The surface covered by this 79-residue minibinder lay on a NUDIX domain-containing protein from Devosiaceae. It was formed mainly by two stretches of loop and strand, one mixing aromatic and charged side chains, the other rich in proline and leucine.

Target sequence: MRIAETFVAKQGEFNGASMAIFRGDEVLLIRRAREPFLDYWTLPGGRREPGETAAQTAIREVAEETGVSVFSASQVDIIDIGQEARPFWLAVFVSDDFEGEIIGSDEISGHCWVRFDATAPLLVTPELPDVLVKARAALAPGAAGH

Starting binder: MSELIEFLVENAEARAHHQYYFSKGGSEREAIIKAVELAGQLDPEFAGYREEIEAMDDEEFREFLRAIQDAAEELIRRQ

A model of the two together, with the target as the first chain:
Amino acid sequence: MRIAETFVAKQGEFNGASMAIFRGDEVLLIRRAREPFLDYWTLPGGRREPGETAAQTAIREVAEETGVSVFSASQVDIIDIGQEARPFWLAVFVSDDFEGEIIGSDEISGHCWVRFDATAPLLVTPELPDVLVKARAALAPGAAGH
Amino acid sequence: MSELIEFLVENAEARAHHQYYFSKGGSEREAIIKAVELAGQLDPEFAGYREEIEAMDDEEFREFLRAIQDAAEELIRRQ
Repeated sequence: MRIAETFVAKQGEFNGASMAIFRGDEVLLIRRAREPFLDYWTLPGGRREPGETAAQTAIREVAEETGVSVFSASQVDIIDIGQEARPFWLAVFVSDDFEGEIIGSDEISGHCWVRFDATAPLLVTPELPDVLVKARAALAPGAAGH
Repeated sequence: MSELIEFLVENAEARAHHQYYFSKGGSEREAIIKAVELAGQLDPEFAGYREEIEAMDDEEFREFLRAIQDAAEELIRRQ
């Protein structure tokens, strides 16, 4: 019996993780305050620390960047967002199980809730539109909110 | 230049053009240039900006991108 292991094989290493946090059909975005993609809107997230799983990285980075505590999450993708010669594997998670008010940090220059399928006209990171559609689809039917 | 930025933010075809090339692995500059080329095709007022954007150094280009983003955010905030 073959298992579809292409996804797993690509996830053997990860460099960072991010989290699509949903409130109904709205997702939390942050504006980047550092290169790469300075000033672009994207998901909260960041680089792995030694000993972390991808889920731990995503949850920690969300807390550090926004003050939000995420209680559960599911992985929806792992993608290469690196430059041609320097891959960067980003594990992407989804959650609607969180608590806390959004509080900015030095690592971001803004935050907003936007509809997952309507980020235009914002300049967003190149992977974001596809990732948001996948993350919304992966969330359980009947997610809270409108 | 400010009229070009307004066009890039407000014109749905230009925004879609930028995102398409960016999502396909184009650099930030390459993707923006594609949208600027389209602007020039749609309105002669914008012809010639492609070369101007190509000639920008990194600091100038970063400022241009920030101006576009600021305009986009303002548009969202007013809706």

At the outset, binder helix 5 ran across both stretches, from target Leu38 and Trp41 to Pro121 and Leu123. Helices 2 and 3 met target Phe37 and Tyr40, and helix 2 also followed the proline-rich loop. Nothing here was measured: the structures were predictions, and each effect on binding was judged from how a computational model rated the interface. Every step introduced mutations into the best binder so far, called the template.

## Step 1: Positions 68, 72 and 76

Ile68Ala, Ala72Leu and Ile76Lys altered one face of helix 5. Ile68 had rested on target Leu123, and the other two on target Pro121 and Leu122. The variant was predicted to bind far worse and was discarded. It could not be placed reliably, leaving lost packing, crowding and a misplaced charge all possible causes.

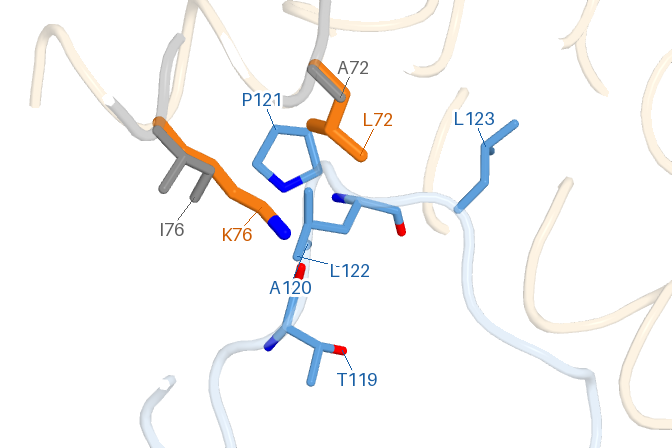
Ile76Lys and Ala72Leu overlaid on the template's pose near target Pro121 and Leu122, with old side chains gray, new ones orange and target residues blue. In every panel, a dashed line is a polar contact in that particular model; the discussion ignores those that don't recur across predictions.

## Step 2: Position 22

Phe22Ile replaced a helix 2 ring that had touched target Phe37, Tyr40, Thr125 and Pro126. The modelled interface improved, and this variant became the template. Ile22 retained target Phe37 and Pro126. Binder His18 now lay against target Tyr40 and Leu123 and hydrogen-bonded to the tyrosine, as binder Glu28 ceased to do. A less bulky nonpolar side chain may have let the helix settle more comfortably.

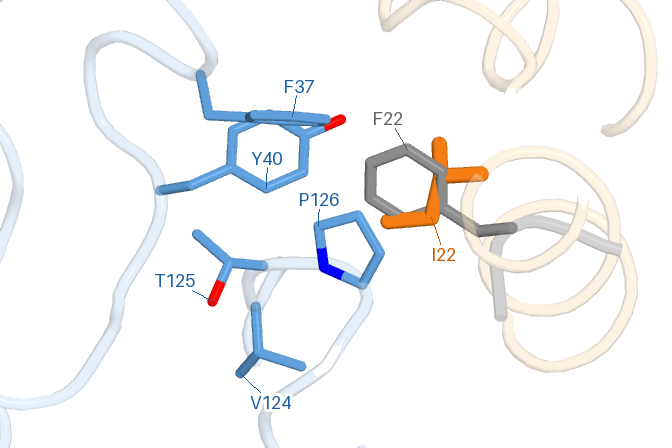
Phe22Ile beside target Phe37, Tyr40 and Pro126.

## Step 3: Positions 28, 66 and 69

Glu28Tyr, Arg66Gln and Gln69Glu came together. Glu28 had contacted target Phe37 and Tyr40, Arg66 had formed a salt bridge with target Asp39, and Gln69 had hydrogen-bonded to the target backbone at Asp39 and Leu123. The set was expected to reduce affinity sharply, so the template stood. No dependable pose emerged. Removing a positive charge while adding a negative one near target Asp39 may have contributed.

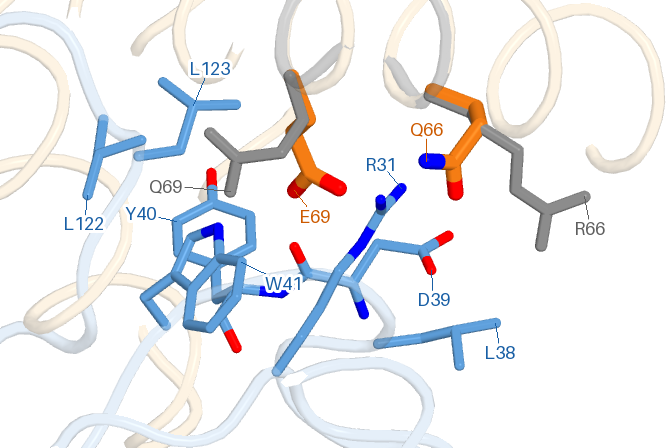
Gln69Glu and Arg66Gln overlaid on the template's pose near target Arg31, Asp39 and Leu123.

## Step 4: Positions 18, 19 and 62

This step combined His18Tyr, Gln19Val and Arg62Ile. His18 had engaged target Tyr40 and Leu123, Gln19 had grazed the target around Thr125, and Arg62 had paired with target Glu35 while leaning on Leu38. The modelled interface deteriorated severely, and none was kept. The binder's placement became uncertain, and the three mutations could not be weighed separately.

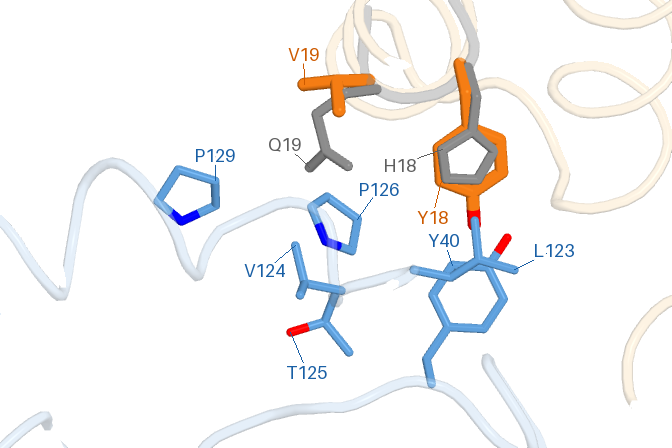
His18Tyr and Gln19Val overlaid on the template's pose near target Tyr40, Leu123 and Thr125.

## Step 5: Positions 62, 65 and 72

Arg62Leu, Leu65Tyr and Ala72Ser all fell in helix 5. Their predecessors had met the target at Glu35 and Leu38, at Tyr40 and Leu123, and at Pro121 and Leu122, respectively. Together they were predicted to weaken binding greatly and were dropped. No convincing complex formed in the model. A lost salt bridge, an oversized ring or a hydroxyl facing nonpolar groups could each have mattered.

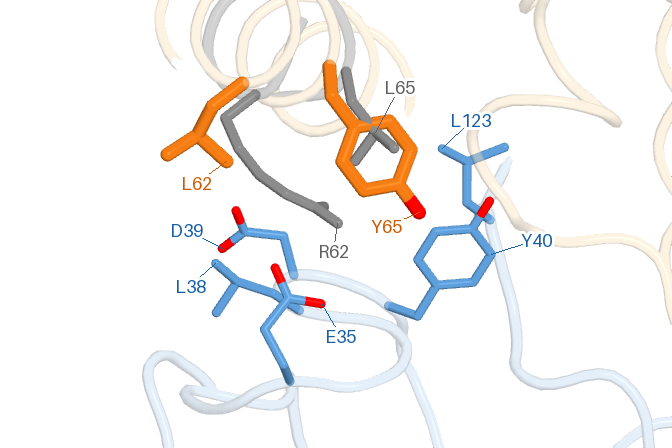
Leu65Tyr and Arg62Leu overlaid on the template's pose near target Glu35, Leu38 and Tyr40.

## Step 6: Position 22

Ile22Met put a flexible chain where isoleucine had touched target Phe37 and Pro126. Predicted binding was essentially unchanged, and isoleucine stayed. Methionine also reached target Tyr40, while binder His18 lost its packing and hydrogen bond there. That bond alone therefore seemed unlikely to explain the gain in step 2.

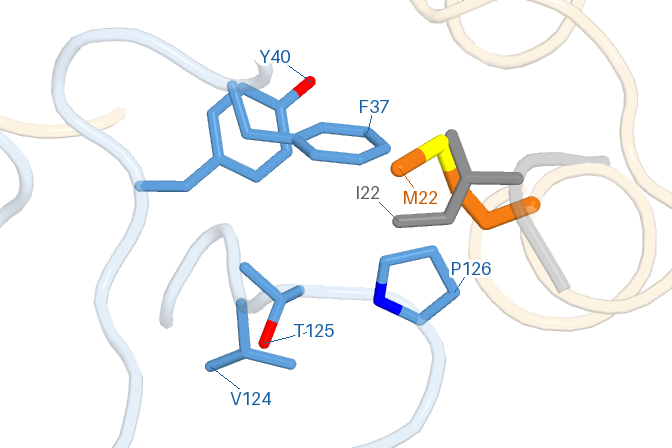
Ile22Met beside target Phe37, Tyr40 and Pro126.

## Step 7: Position 19

Gln19Asn shortened a helix 2 side chain that had only brushed target Val124, Thr125, Pro126 and Pro129. The mutation was expected to reduce affinity markedly and was rejected. Asn19 made no persistent contact. The amide may have needed glutamine's reach, although such light contacts hardly explained so large a loss.

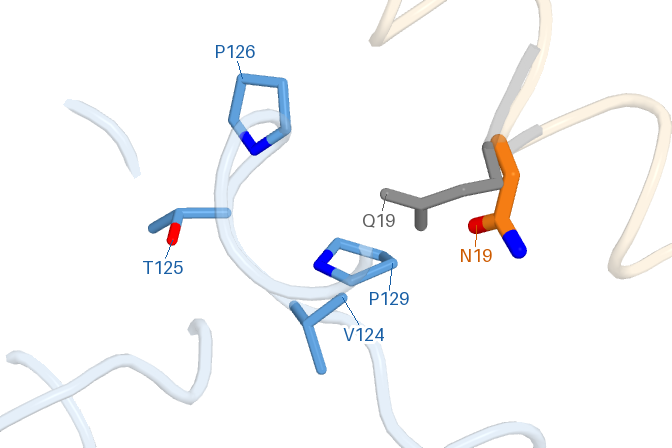
Gln19Asn near target Val124, Thr125, Pro126 and Pro129.

## Step 8: Position 15

Arg15Asp reversed the charge of a helix 2 residue that had lain against target Ala120 and Pro121. The variant was predicted to bind much worse, and arginine remained. No trustworthy pose was found. A short carboxylate would plausibly cover these nonpolar residues poorly and be repelled by the loop's backbone oxygens.

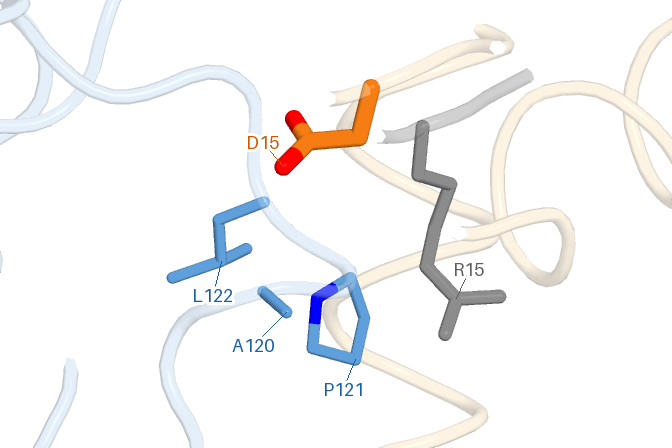
Arg15Asp beside target Ala120, Pro121 and Leu122.

## Step 9: Position 76

Ile76Glu introduced an acid late in helix 5, where isoleucine had covered target Pro121 and Leu122. The modelled interface deteriorated badly, and the template was retained. The new contacts could not be established, but stripping water from a charge against this nonpolar patch was a likely cost.

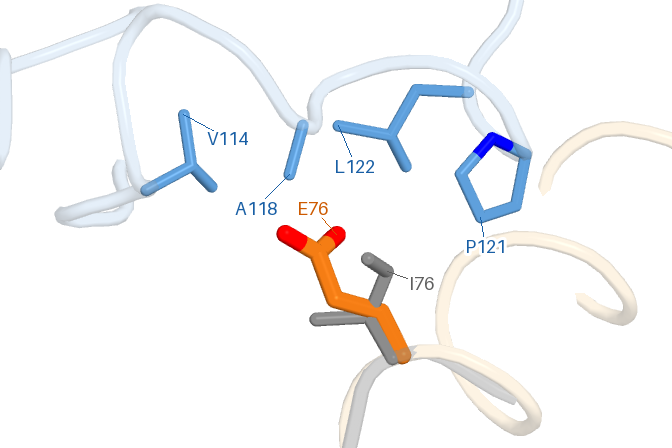
Ile76Glu overlaid on the template's pose near target Val114, Pro121 and Leu122.

## Step 10: Position 65

Leu65Ser placed a small polar residue where leucine had pressed against target Tyr40 and Leu123. It was predicted to weaken binding substantially and was set aside. The binder had no well-defined position, suggesting that this junction of the two target stretches needed nonpolar cover.

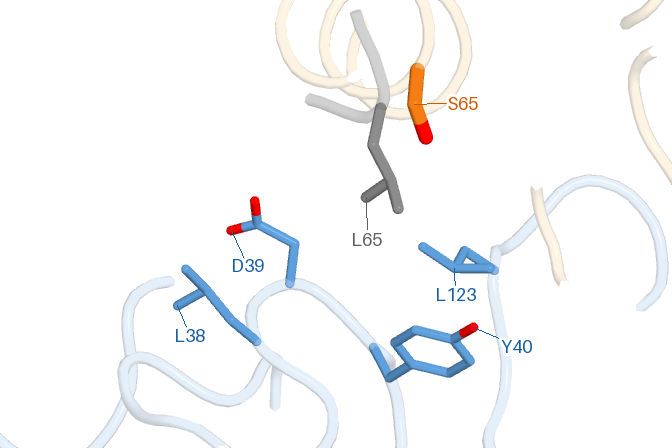
Leu65Ser beside target Tyr40 and Leu123.

## Step 11: Positions 45, 65 and 73

Glu45Pro, Leu65Val and Glu73Leu were introduced together. Glu45, in helix 4, had no lasting target contact, and Leu65 had touched target Tyr40 and Leu123. Glu73 had formed a salt bridge with target Arg31 and a hydrogen bond with target Trp41. The combination was expected to enhance affinity, and all three entered the template.

Leu73 nestled against target Trp41, Cys112 and Leu122, Val65 kept only target Tyr40, and Pro45 stayed off the interface. Binder Arg15 and Gln19 gained hydrogen bonds to the target backbone. Broader nonpolar packing at 73 may have outweighed the lost polar bonds, though no mutation was tested alone.

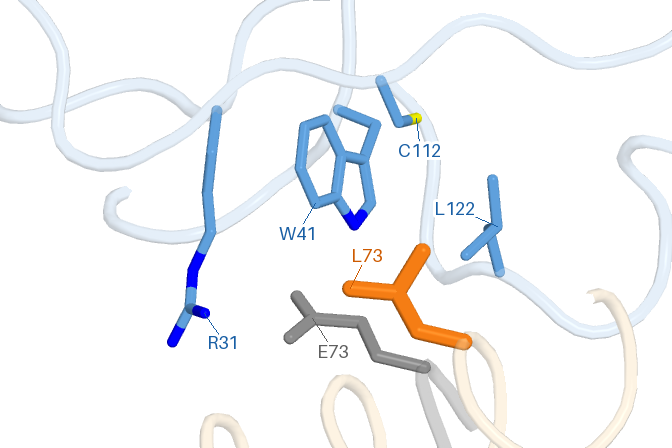
Glu73Leu among target Arg31, Trp41, Cys112 and Leu122.

## Step 12: Positions 69 and 76

Gln69Tyr was paired with Ile76Met. Gln69 had bridged the target backbone at Asp39 and Leu123, while Ile76 had touched target Val114, Pro121 and Leu122. The variant was predicted to bind far worse and went no further. Its pose was unresolved. Tyrosine probably could not reproduce the amide's bridge, although methionine might have shared the blame.

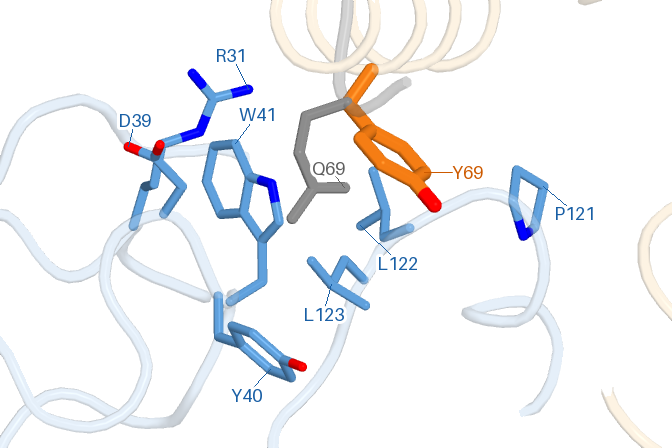
Gln69Tyr near target Asp39, Trp41 and Leu123.

## Step 13: Positions 15, 28 and 66

Arg15Ile, Glu28Thr and Arg66Met each removed a charge. Arg15 had hydrogen-bonded to the target backbone at Ala120 and Leu122, Glu28 had done so at Phe37, and Arg66 had paired with target Asp39. The modelled interface deteriorated sharply, leaving the template as it was.

Ile15 made no stable contact, Thr28 hydrogen-bonded to target Tyr40, and binder His18 let go of that ring. Met66 still touched target Asp39 but could form no salt bridge. The combined loss of polar links probably outweighed the new contacts.

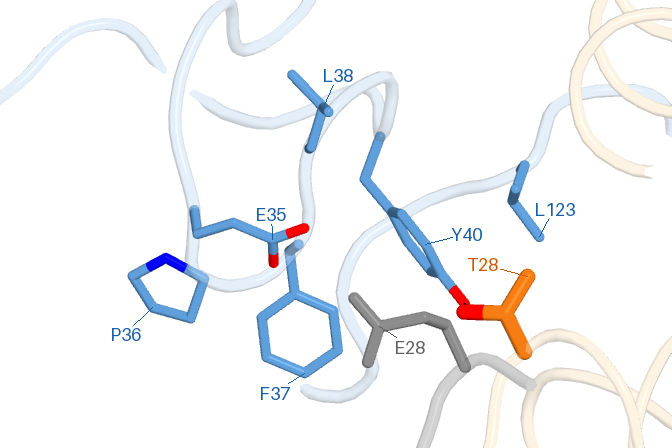
Glu28Thr near target Glu35, Phe37 and Tyr40.

## Step 14: Position 76

Ile76Ala trimmed the side chain lying on target Val114, Pro121 and Leu122. Expected affinity held about level, and the template kept isoleucine. Alanine only skimmed the patch, while binder Arg62 gained a salt bridge with target Asp39. Read alongside step 9, this suggested that the position tolerated lost bulk far more readily than a negative charge.

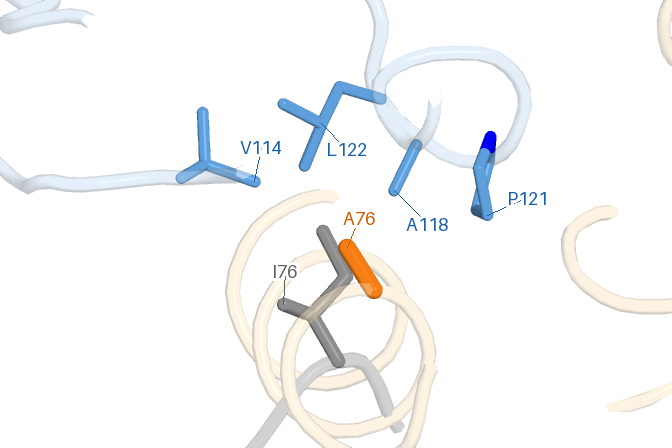
Ile76Ala near target Val114, Ala118, Pro121 and Leu122.

## Step 15: Positions 15 and 62

Arg15His and Arg62Gln replaced two arginines. Arg15 had bonded to the target backbone at Ala120 and Leu122 and touched Leu123, while Arg62 had rested on target Leu38. The pair was predicted to strengthen binding and was carried forward. His15 lay against target Ala120 and Pro121. Gln62 kept the packing and added hydrogen bonds to target Asp39 and the Leu38 backbone. Either the ring's fit or the amide's bonds could have supplied the gain.

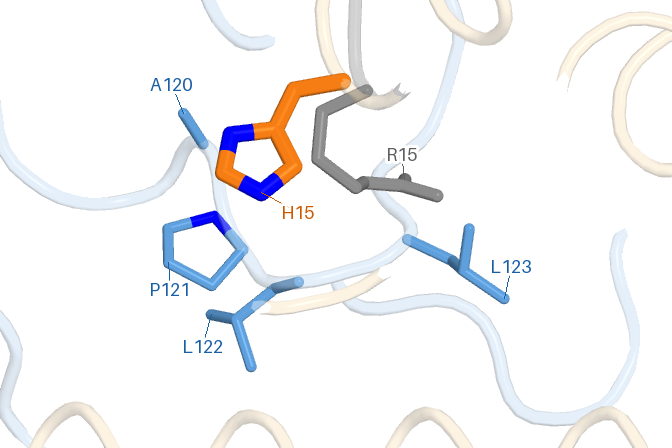
Arg15His beside target Ala120, Pro121, Leu122 and Leu123.

## Step 16: Position 15

His15Gln exchanged the ring resting on target Ala120 and Pro121 for an amide. The variant was predicted to bind about equally well, and histidine was retained. Gln15 touched only target Ala120, implying that neither the ring nor its proline contact was essential.

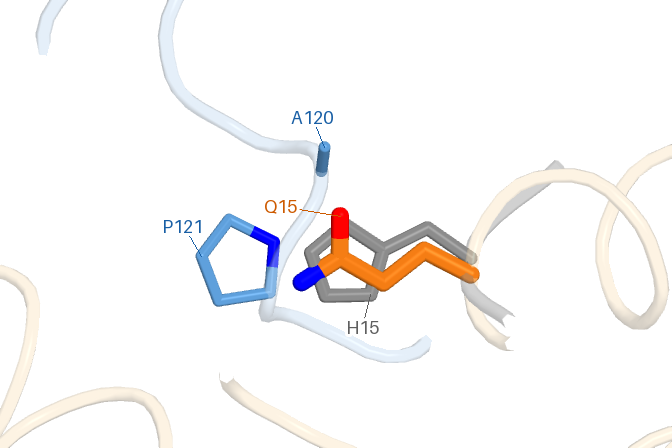
His15Gln beside target Ala120 and Pro121.

## Step 17: Positions 23, 28 and 65

Ser23Gly, Glu28Pro and Val65Ile spanned three helices. Ser23 had grazed target Pro126, Glu28 had contacted target Phe37 and Tyr40 near Glu35, and Val65 had met target Tyr40. The modelled interface was comparable, and the template stood. Pro28 and Ile65 preserved the packing on the aromatic rings. Position 28 lost its hydrogen bond to the target backbone, perhaps offset by relief of repulsion from target Glu35.

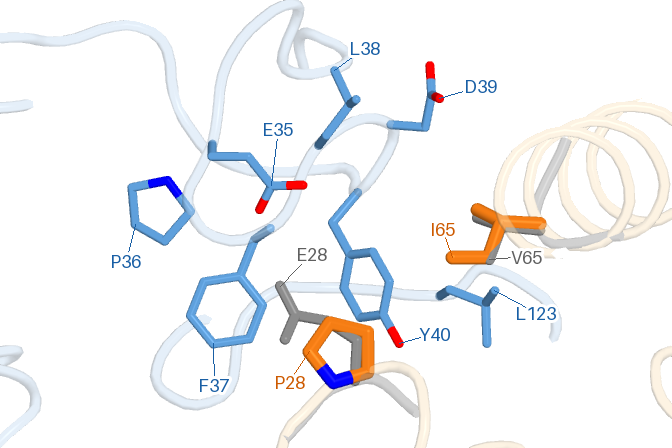
Glu28Pro and Val65Ile near target Glu35, Phe37 and Tyr40.

## Step 18: Positions 15 and 66

His15Leu accompanied Arg66Tyr. His15 had covered target Ala120 and Pro121, and Arg66 had held the salt bridge to target Asp39. The pair was expected to reduce affinity greatly and was abandoned. No reliable arrangement was obtained. As in step 13, an aliphatic residue at 15 coincided with loss of the salt bridge, so their effects remained entangled.

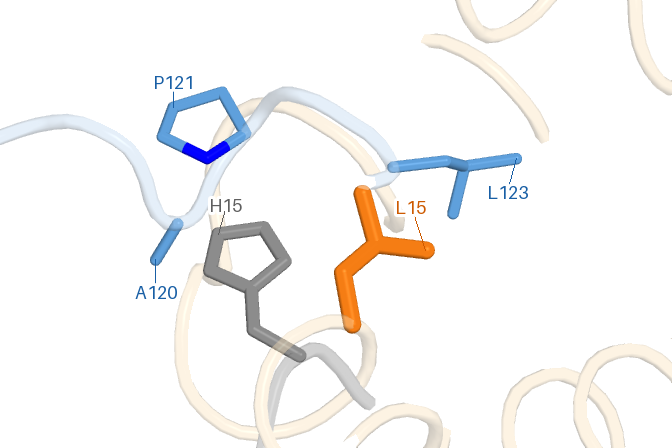
His15Leu near target Ala120, Pro121 and Leu123.

## Step 19: Positions 9 and 73

Val9Ile and Leu73Tyr enlarged two side chains. Val9, in helix 1, had scarcely reached target Pro121, whereas Leu73 had touched target Trp41, Cys112 and Leu122. Predicted binding stayed much the same, and neither was adopted. Ile9 settled onto target Pro121, while Tyr73 kept target Trp41 and Cys112 but lost Leu122. Small gains and losses may have cancelled.

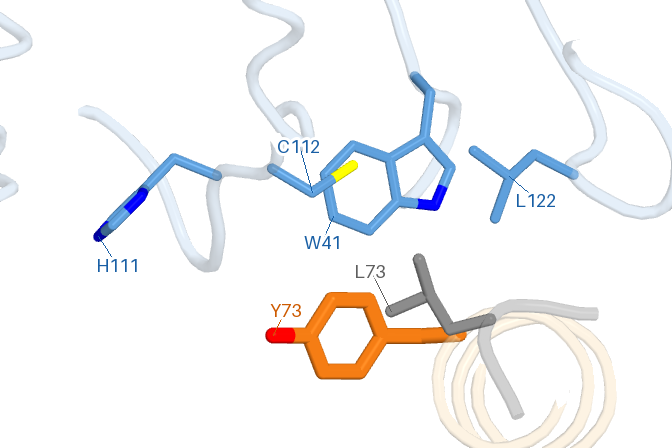
Leu73Tyr among target Trp41, His111, Cys112 and Leu122.

## The resulting binder

The best design was the template from step 15, carrying Arg15His, Phe22Ile, Glu45Pro, Arg62Gln, Leu65Val and Glu73Leu. It was predicted to bind far better than the starting design.

Final binder: MSELIEFLVENAEAHAHHQYYISKGGSEREAIIKAVELAGQLDPPFAGYREEIEAMDDEEFQEFVRAIQDAALELIRRQ

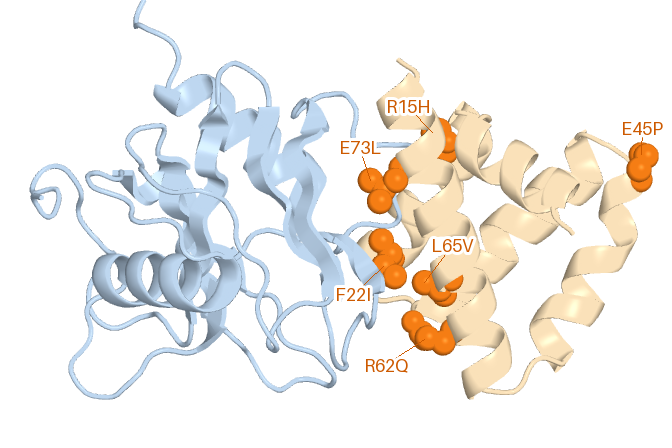
The final complex, with the target pale blue, the binder pale orange and side chains that differ from the start as orange spheres.

## What the target favored

The predictions favored moderately sized nonpolar side chains over the target's aromatic residues. Isoleucine or methionine suited binder position 22, against target Phe37 and Pro126, better than phenylalanine. Leucine, valine or isoleucine served at 65, against target Tyr40. Leucine or tyrosine fitted at 73, beside target Trp41, though both were tested only with other mutations. Binder Ile68, Ala72 and Ile76 covered the target loop from Pro121 to Leu123, with alanine sufficient at 76.

Around this packing, the favored binder placed polar groups: histidine or glutamine at 15, His18 against target Tyr40, glutamines at 19, 62 and 69 reaching the target backbone, and Arg66 opposite target Asp39. The support for positions 18, 62, 66 and 69 came only from contacts and combined mutations.

The predictions argued most clearly against an acid at 15 or 76, serine at 65 and a shortened amide at 19. Less directly, they discouraged aliphatic residues at 15, tyrosine at 65 or 69, and giving up the salt bridge at 66.